# Varying a minibinder against a DUF3168 protein

The target is a DUF3168 domain-containing protein from Alphaproteobacteria.

Target sequence: MEIPLRAALIAWLASDMTLAANLNAVVEEASSRTSLPWLAIASSASTDWSCKTAPGREVRVALELHCRGDAPDAAADLVTAIEARVDSLPRLQPGFQIATIQFLRARAEQRGESRRAILLEYRFRLLAQ

Starting binder: MKHYKIKYESQAAAFFAMRMFILNNIWIVDLYPEGGKYIIEVTIKDENQEAYFRYVEEELAKQ

Structure prediction before any mutation:
Amino acid sequence: MEIPLRAALIAWLASDMTLAANLNAVVEEASSRTSLPWLAIASSASTDWSCKTAPGREVRVALELHCRGDAPDAAADLVTAIEARVDSLPRLQPGFQIATIQFLRARAEQRGESRRAILLEYRFRLLAQ
Amino acid sequence: MKHYKIKYESQAAAFFAMRMFILNNIWIVDLYPEGGKYIIEVTIKDENQEAYFRYVEEELAKQ
């Protein structure tokens, strides 16, 4: 369920009109070849979350927005759009349902003089259909 | 260098605050839930950032 969750999340983020207009990429794996700003999955991990009636997984996903340090307005707007879009991810998915989406943390940090990164981390609890 | 820890009552309020810090060029920011509330930790490097931090705090109080 981790692999299809990651794919669904990236497709959902990539299809948001604000994110599509303002991000040069929304991808599952970071790439140094993409012009800023771009959004990727920085890491993910899963553990068992099965109940008596269904197999389940708990999946942690860290999204990372890579952006320019001289464009704080754009970065701030993108963080807002990403958070809202993740929160609205449809719960019914092909082959599984998303029981919960839980925000875990956000962190902004400097990645050099002209680069910034914003990490957004979520926990998804999934049940197989 | 100074460090501040601020509590917010909701996720929406905390994300709004984080946005305001970034808008005012405060980029060392950590946001996480704790005890039913939401914590922002910010690191302020100098007097200019301190002034921006105070400005953001005043603007958030108006919300």

All structures and binding outcomes here are computed rather than measured, and reflect how a predictive model judges each variant's interface.

## 1. Arg19Thr, Tyr32Phe and Tyr38Val

In the binder's first helix, Arg19 rests on target Ala76 and forms a salt bridge with Asp77. The strand residues Tyr32 and Tyr38 only graze the target.

Predicted affinity falls sharply, leaving the starting design as the incumbent, the best so far. No reliable bound arrangement emerges. Losing the salt bridge is a plausible cause, though the changes are not separated.

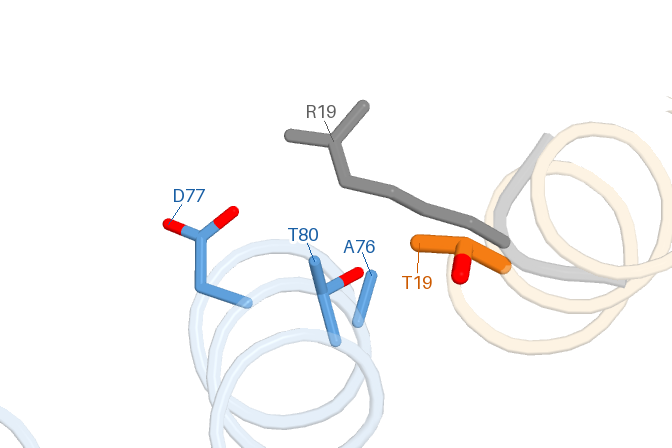
Arg19Thr overlaid on the earlier pose, with the old side chain gray, the new one orange, and target Ala76, Asp77 and Thr80 blue. The close-ups each come from a single predicted structure, whose polar contacts are dashed; some don't hold up in repeat predictions, and the text doesn't count them.

## 2. Met18Glu, Arg19Val and Leu31Arg

Beside Arg19 in the binder's helix, Met18 lies against target residues Ala106 to Ala108. Leu31, on the binder's second strand, touches target Phe103 and pairs its backbone with Ala106.

The variant underperforms badly in silico and cannot be placed with confidence. It probably suffers from putting charges into a largely nonpolar patch while also removing the salt bridge.

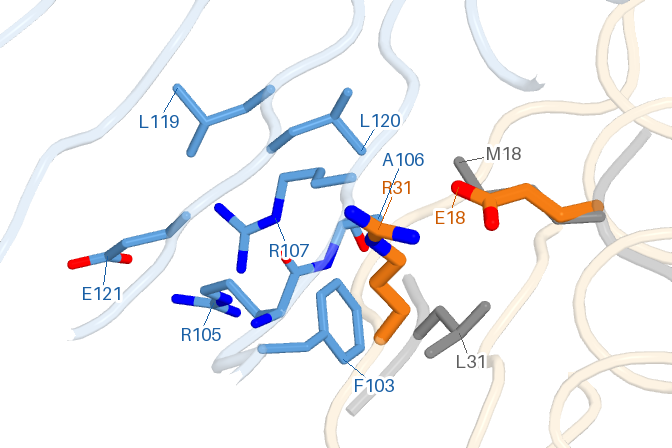
Leu31Arg and Met18Glu overlaid on the earlier pose, near target Phe103, Ala106, Arg107 and Leu120.

## 3. Ile28Leu and Tyr38Val

Both strand residues are peripheral: Ile28 brushes target Ala108, and Tyr38 brushes target Phe103.

The pair is predicted to impair binding. Leu28 remains marginal, Val38 makes no lasting contact, and binder Met18 leaves target Arg107. Small packing losses may add up.

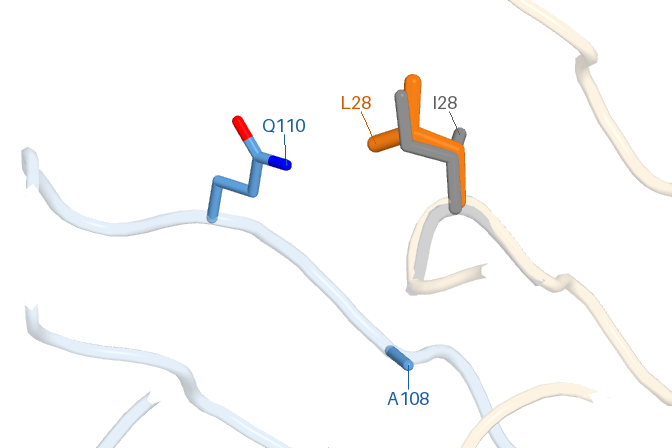
Ile28Leu beside target Ala108 and Gln110.

## 4. Asn25Gln, Ile28Asp and Pro33Tyr

The loop residue Asn25 just reaches target Gly69. On the binder's second strand, Ile28 skims target Ala108, while Pro33 sits against target Phe103 and Leu104.

Predicted affinity rises, and all three changes enter the new incumbent. Gln25 meets target Pro72, while Tyr33 touches target Gln102 and forms a backbone hydrogen bond with Leu104. Asp28 has no steady partner. Longer strand pairing and closer loop packing may both help, but no single change can be credited.

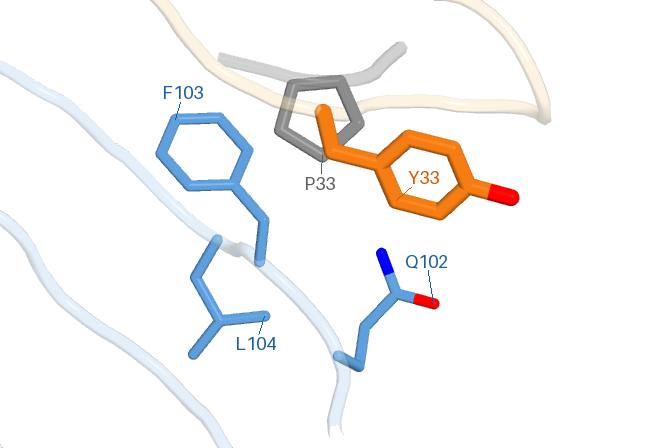
Pro33Tyr alongside target Gln102, Phe103 and Leu104.

## 5. Ile22Ala and Val29Glu

Ile22 extends from the helix to target Pro72, and Val29 pairs its strand backbone with target Ala108.

These changes are predicted to diminish binding greatly, and no dependable complex results. Alanine likely leaves a hollow, while glutamate adds charge and favors a strand less than valine does.

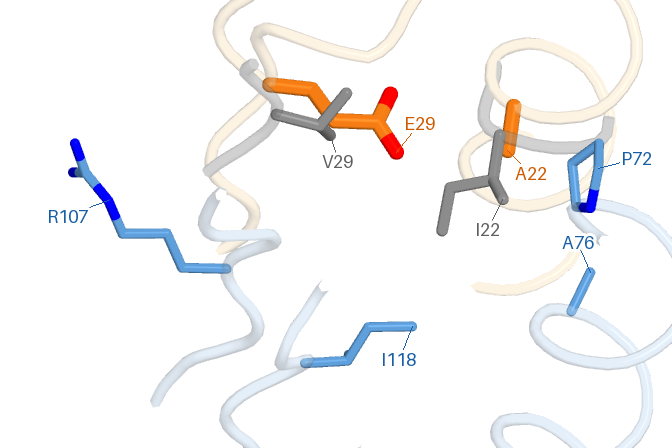
Val29Glu and Ile22Ala with target Pro72, Ala76, Arg107 and Ile118.

## 6. Leu31Phe and Asn48Asp

Leu31 contacts target Phe103 and Ala106, whereas Asn48, in the binder's second helix, has no regular partner.

Predicted affinity falls steeply. Phe31 retains leucine's contacts, but binder Phe15, Asp30 and Tyr33 lose their packing against target Ala106, Arg107 and Gln102, respectively. In these surroundings, the larger ring may displace its neighbors.

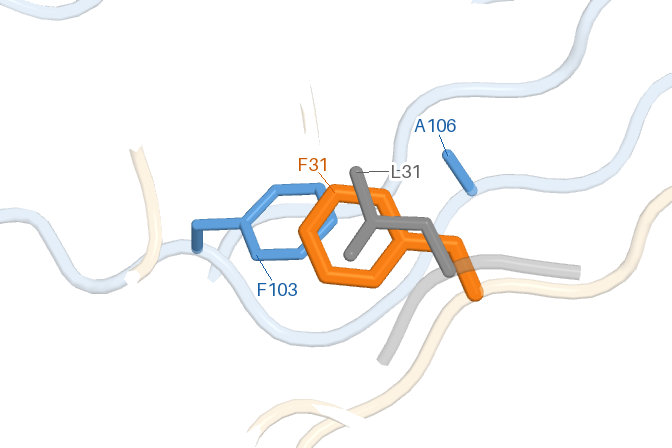
Leu31Phe against target Phe103 and Ala106.

## 7. Ile22Val and Tyr32Glu

In the incumbent, Ile22 touches target Pro72 and Tyr32 lies along target Arg105.

The variant underperforms in silico. Both replacements make only glancing contact, and Glu32 forms no salt bridge with the arginine. Side-chain reach may matter at both sites.

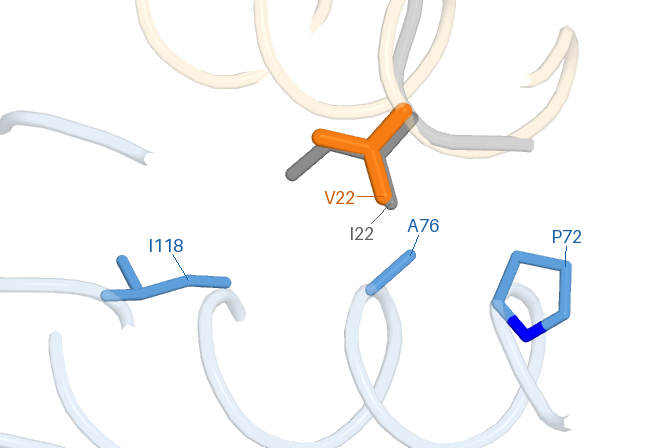
Ile22Val near target Pro72, Ala76 and Ile118.

## 8. Trp27Glu and Leu31Val

The loop residue Trp27 spans target Pro72, Arg116 and Ile118, while Leu31 covers target Phe103 and Ala106.

Together the changes are predicted to impair binding. Glu27 rests only on target Gln110, and Val31 keeps its backbone bond to target Ala106 but stops packing there. The lost nonpolar coverage is the likely cost.

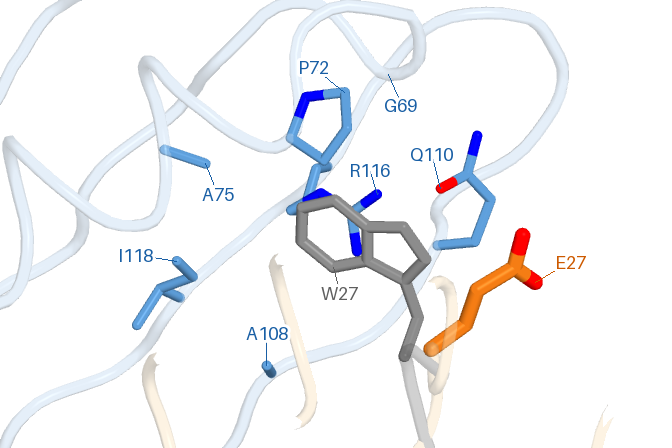
Trp27Glu among target Pro72, Gln110, Arg116 and Ile118.

## 9. Leu23Val and Tyr33Met

Leu23, in the helix, touches target Asp73 and Ala76. Tyr33 contacts target Gln102 and the backbone of Leu104.

Predicted affinity holds about level, so the incumbent stays. Val23 keeps only target Asp73, and Met33 shifts to target Phe103. New hydrogen bonds from binder Arg19 and Gln25 to the target backbone may offset the losses.

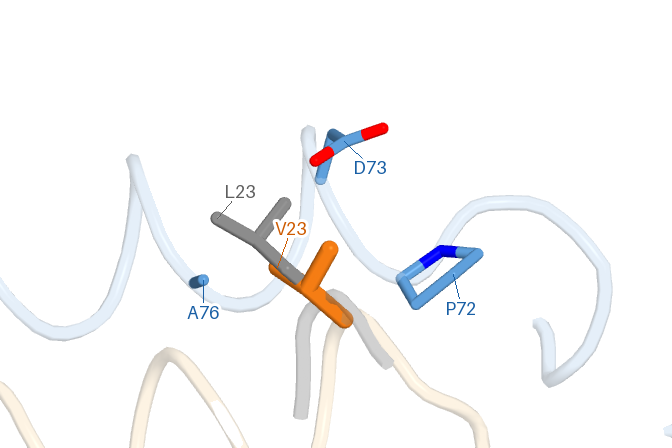
Leu23Val beside target Pro72, Asp73 and Ala76.

## 10. Met18Val and Tyr33Gln

Met18 reaches from the helix to target Ala106 and Arg107, and Tyr33 engages target Gln102 and Leu104.

Predicted affinity falls. Val18 loses steady contact, and Gln33 hydrogen-bonds to the backbone of target Phe103. The short, branched valine, a poorer helix former, may be responsible, although binder Tyr32 and Tyr38 also lose packing.

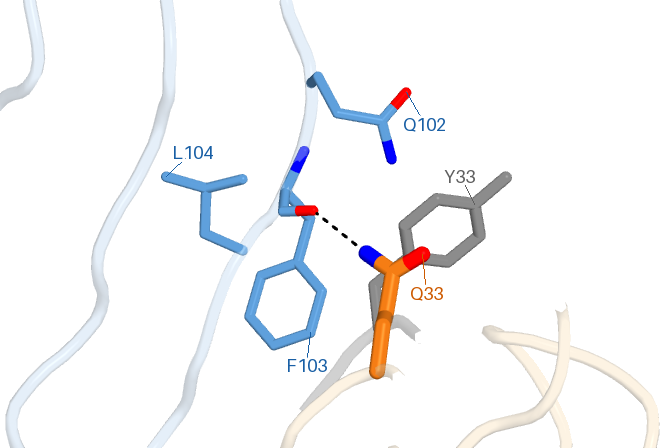
Tyr33Gln with target Gln102, Phe103 and Leu104.

## 11. Met18Trp and Asp28Asn

Met18 lies against target Ala106 and Arg107, while Asp28 has no consistent contact.

This combination underperforms in silico. Trp18 reaches target Val79, Ala106 and Ile118, but binder Phe15 loses some packing and binder Val29 loses its backbone bond to target Ala108. The bulky ring seems to gain its contacts at the expense of strand pairing.

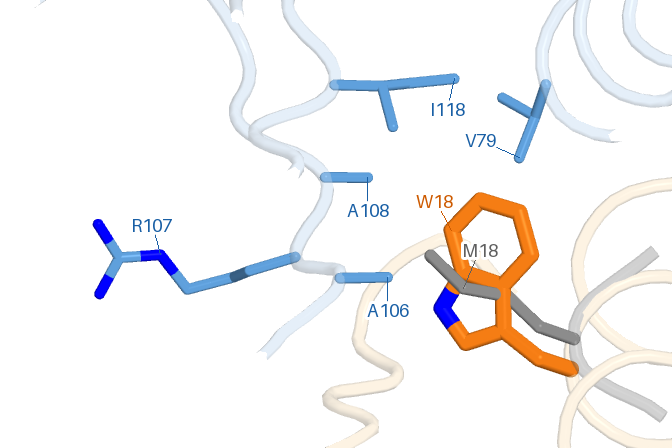
Met18Trp amid target Val79, Ala106, Ala108 and Ile118.

## 12. Asp28Lys and Tyr33Pro

One change reverses the charge of the unengaged Asp28. The other restores proline where Tyr33 meets target Gln102 and Leu104.

Predicted binding is essentially unchanged, and neither change is kept. Lys28 lies against target Arg107 despite their like charges, and Pro33 touches target Phe103 without the backbone bond. That bond thus appears dispensable, at least in this combination.

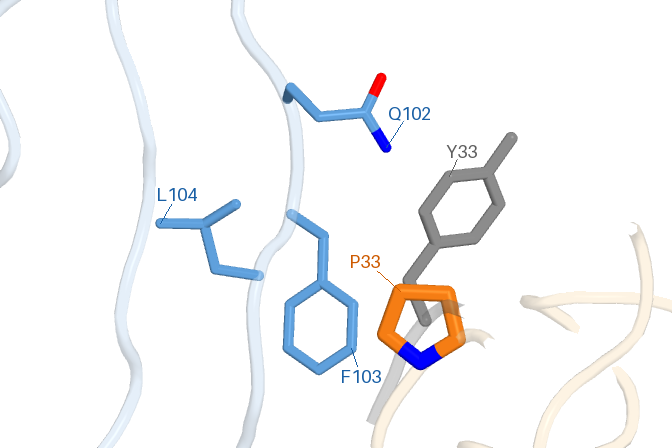
Tyr33Pro next to target Gln102, Phe103 and Leu104.

## 13. Gln25Asn and Leu31Phe

Gln25 rests on target Pro72, and Leu31 on target Phe103 and Ala106.

The variant is predicted to diminish binding severely. The shorter Asn25 merely skims target Gly69. Phe31 preserves leucine's contacts, but binder Phe15 and Tyr33 lose packing as in variant 6, again suggesting that the ring fits this incumbent poorly.

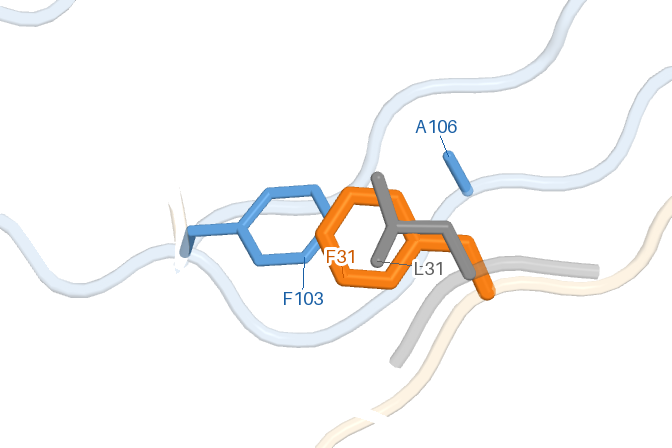
Leu31Phe beside target Phe103 and Ala106.

## 14. Trp27Asp and Leu31Val

Trp27 covers target Pro72, Arg116 and Ile118 from the loop, and Leu31 meets target Phe103 and Ala106 from the strand.

Predicted affinity drops. Asp27 touches only target Gln110, and Val31 no longer packs against target Ala106. As in variant 8, the smaller pair probably buries too little surface, though their shares cannot be told apart.

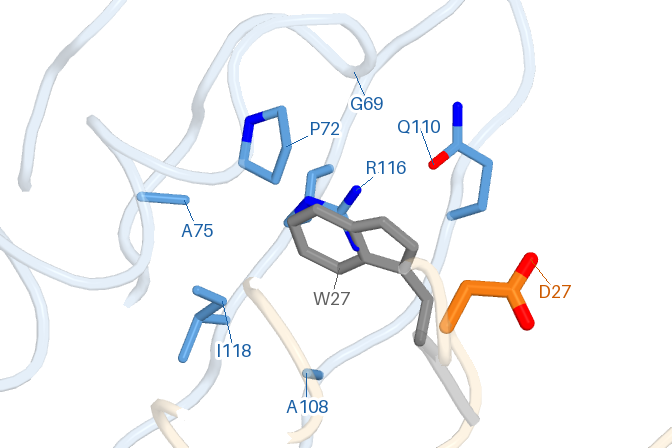
Trp27Asp near target Pro72, Gln110, Arg116 and Ile118.

## 15. Ala14Leu and Leu31Phe

Ala14, in the first helix, makes no sustained contact, while Leu31 touches target Phe103 and Ala106.

The variant outperforms the incumbent in silico and replaces it. Leu14 now covers target Phe103, and Phe31 keeps its packing and backbone bond at target Ala106. Binder Gln11 gains a hydrogen bond to target Asp87.

Given variants 6 and 13, Leu14 plausibly lets the ring settle differently by taking over the Phe103 contact, although it is not tested alone. A change's value can depend on its neighbors.

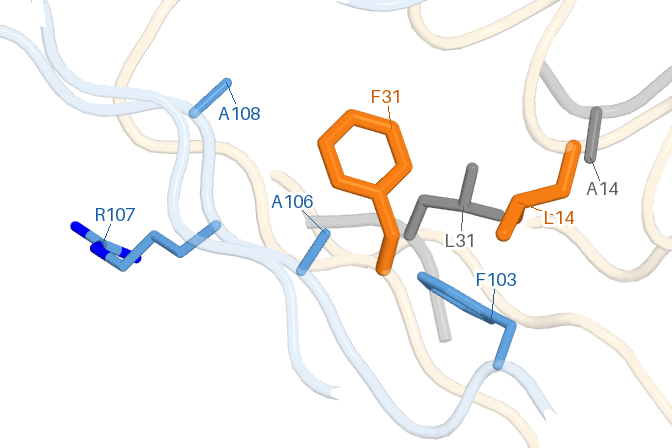
Leu31Phe and Ala14Leu with target Phe103, Ala106, Arg107 and Ala108.

## 16. Gln25Gly and Trp27Tyr

In the new incumbent's loop, Gln25 touches target Pro72 and hydrogen-bonds to the backbone of Gly69. Trp27 lies across target Ala108 to Gln110, Arg116 and Ile118.

The changes are predicted to impair binding. Gly25 loses both contacts, and Tyr27 misses target Ile118 while keeping the rest. A more flexible loop with a smaller ring likely grips less well.

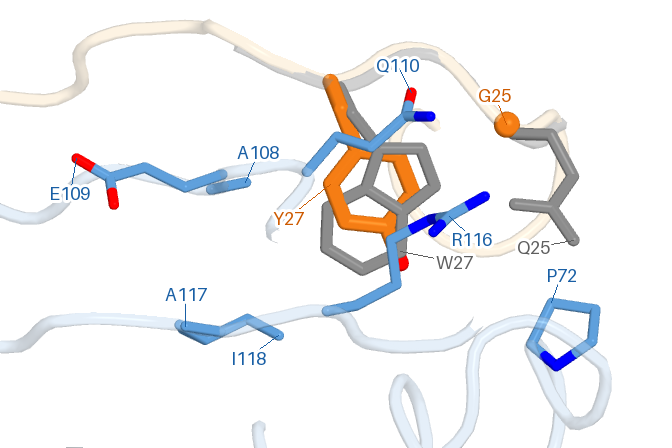
Trp27Tyr and Gln25Gly near target Pro72, Gln110, Arg116 and Ile118.

## 17. Lys7Val, Glu9Pro and Met20Phe

Lys7 lies in the binder's first strand, Glu9 in a loop and Met20 in the first helix. None holds contact with the target.

Predicted affinity falls. The replacements do not engage the target either, so contacts leave this unexplained. An effect on the binder's own fold is possible.

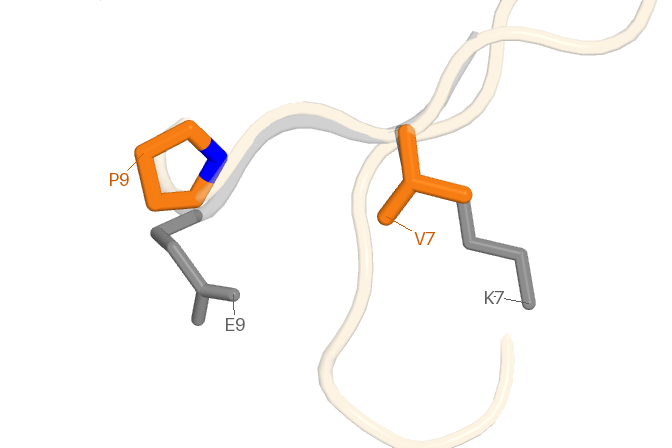
Lys7Val and Glu9Pro, with no target residue close enough to draw.

## 18. Met20Phe and Val29Thr

Met20 has no target partner, whereas Val29 bonds through its backbone to target Ala108.

The pair underperforms in silico. Thr29 preserves that bond, and the contacts offer no clear cause. Met20Phe is shared with variant 17, which makes it a suspect without isolating it.

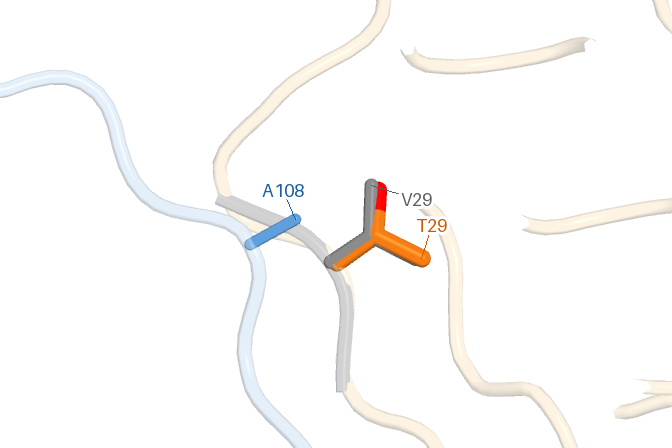
Val29Thr opposite target Ala108.

## 19. Ile22Leu and Gln25Met

Ile22 now nestles among target Pro72, Ala75, Ala76, Val79 and Ile118, and Gln25 links the loop to target Gly69 and Pro72.

Predicted affinity falls by a wide margin. Leu22 loses target Pro72 and Ala75, while Met25 keeps target Pro72 but lacks the hydrogen bond. Isoleucine's shape, glutamine's polar tip or both may be important.

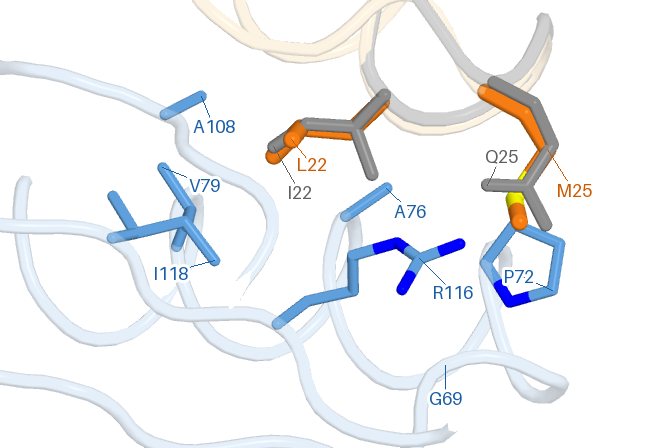
Ile22Leu and Gln25Met among target Gly69, Pro72, Ala76, Val79 and Ile118.

## What the predictions favor

The best design is variant 15, which carries Ala14Leu, Asn25Gln, Ile28Asp, Leu31Phe and Pro33Tyr. It far outperforms the start in silico, and its interface is modelled with confidence.

Final binder: MKHYKIKYESQAALFFAMRMFILNQIWDVDFYYEGGKYIIEVTIKDENQEAYFRYVEEELAKQ

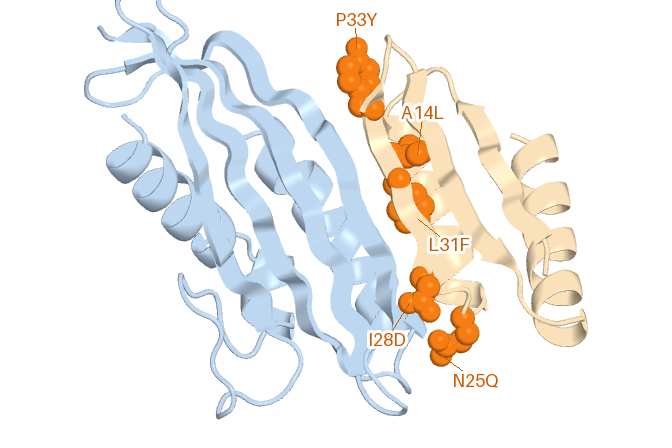
The final complex, with the target pale blue, the binder pale orange and side chains that differ from the start as orange spheres.

The predictions favor a binder strand paired with the target's backbone at Leu104, Ala106 and Ala108. In the final model, binder Asp28 and Asp30 add salt bridges to target Arg107, and binder Tyr32 lies along target Arg105.

On the binder's helix, they favor nonpolar Leu14 and Phe15 around target Phe103, and Ile22 in the patch running from target Pro72 to Val79. Polar residues flank this core, with Gln11 bonding to target Glu83 and Asp87, and Arg19 pairing with target Asp77. The binder's loop fares best with glutamine at 25 and tryptophan at 27, while positions 23, 28 and 33 appear more tolerant.

The predictions disfavor variants that put charge at binder positions 18, 27, 29 or 31, shrink or reshape Ile22, remove Arg19, or swap Met18 for valine or tryptophan, though each was tried alongside other changes. Phenylalanine at 31 is favored only in the company of Leu14.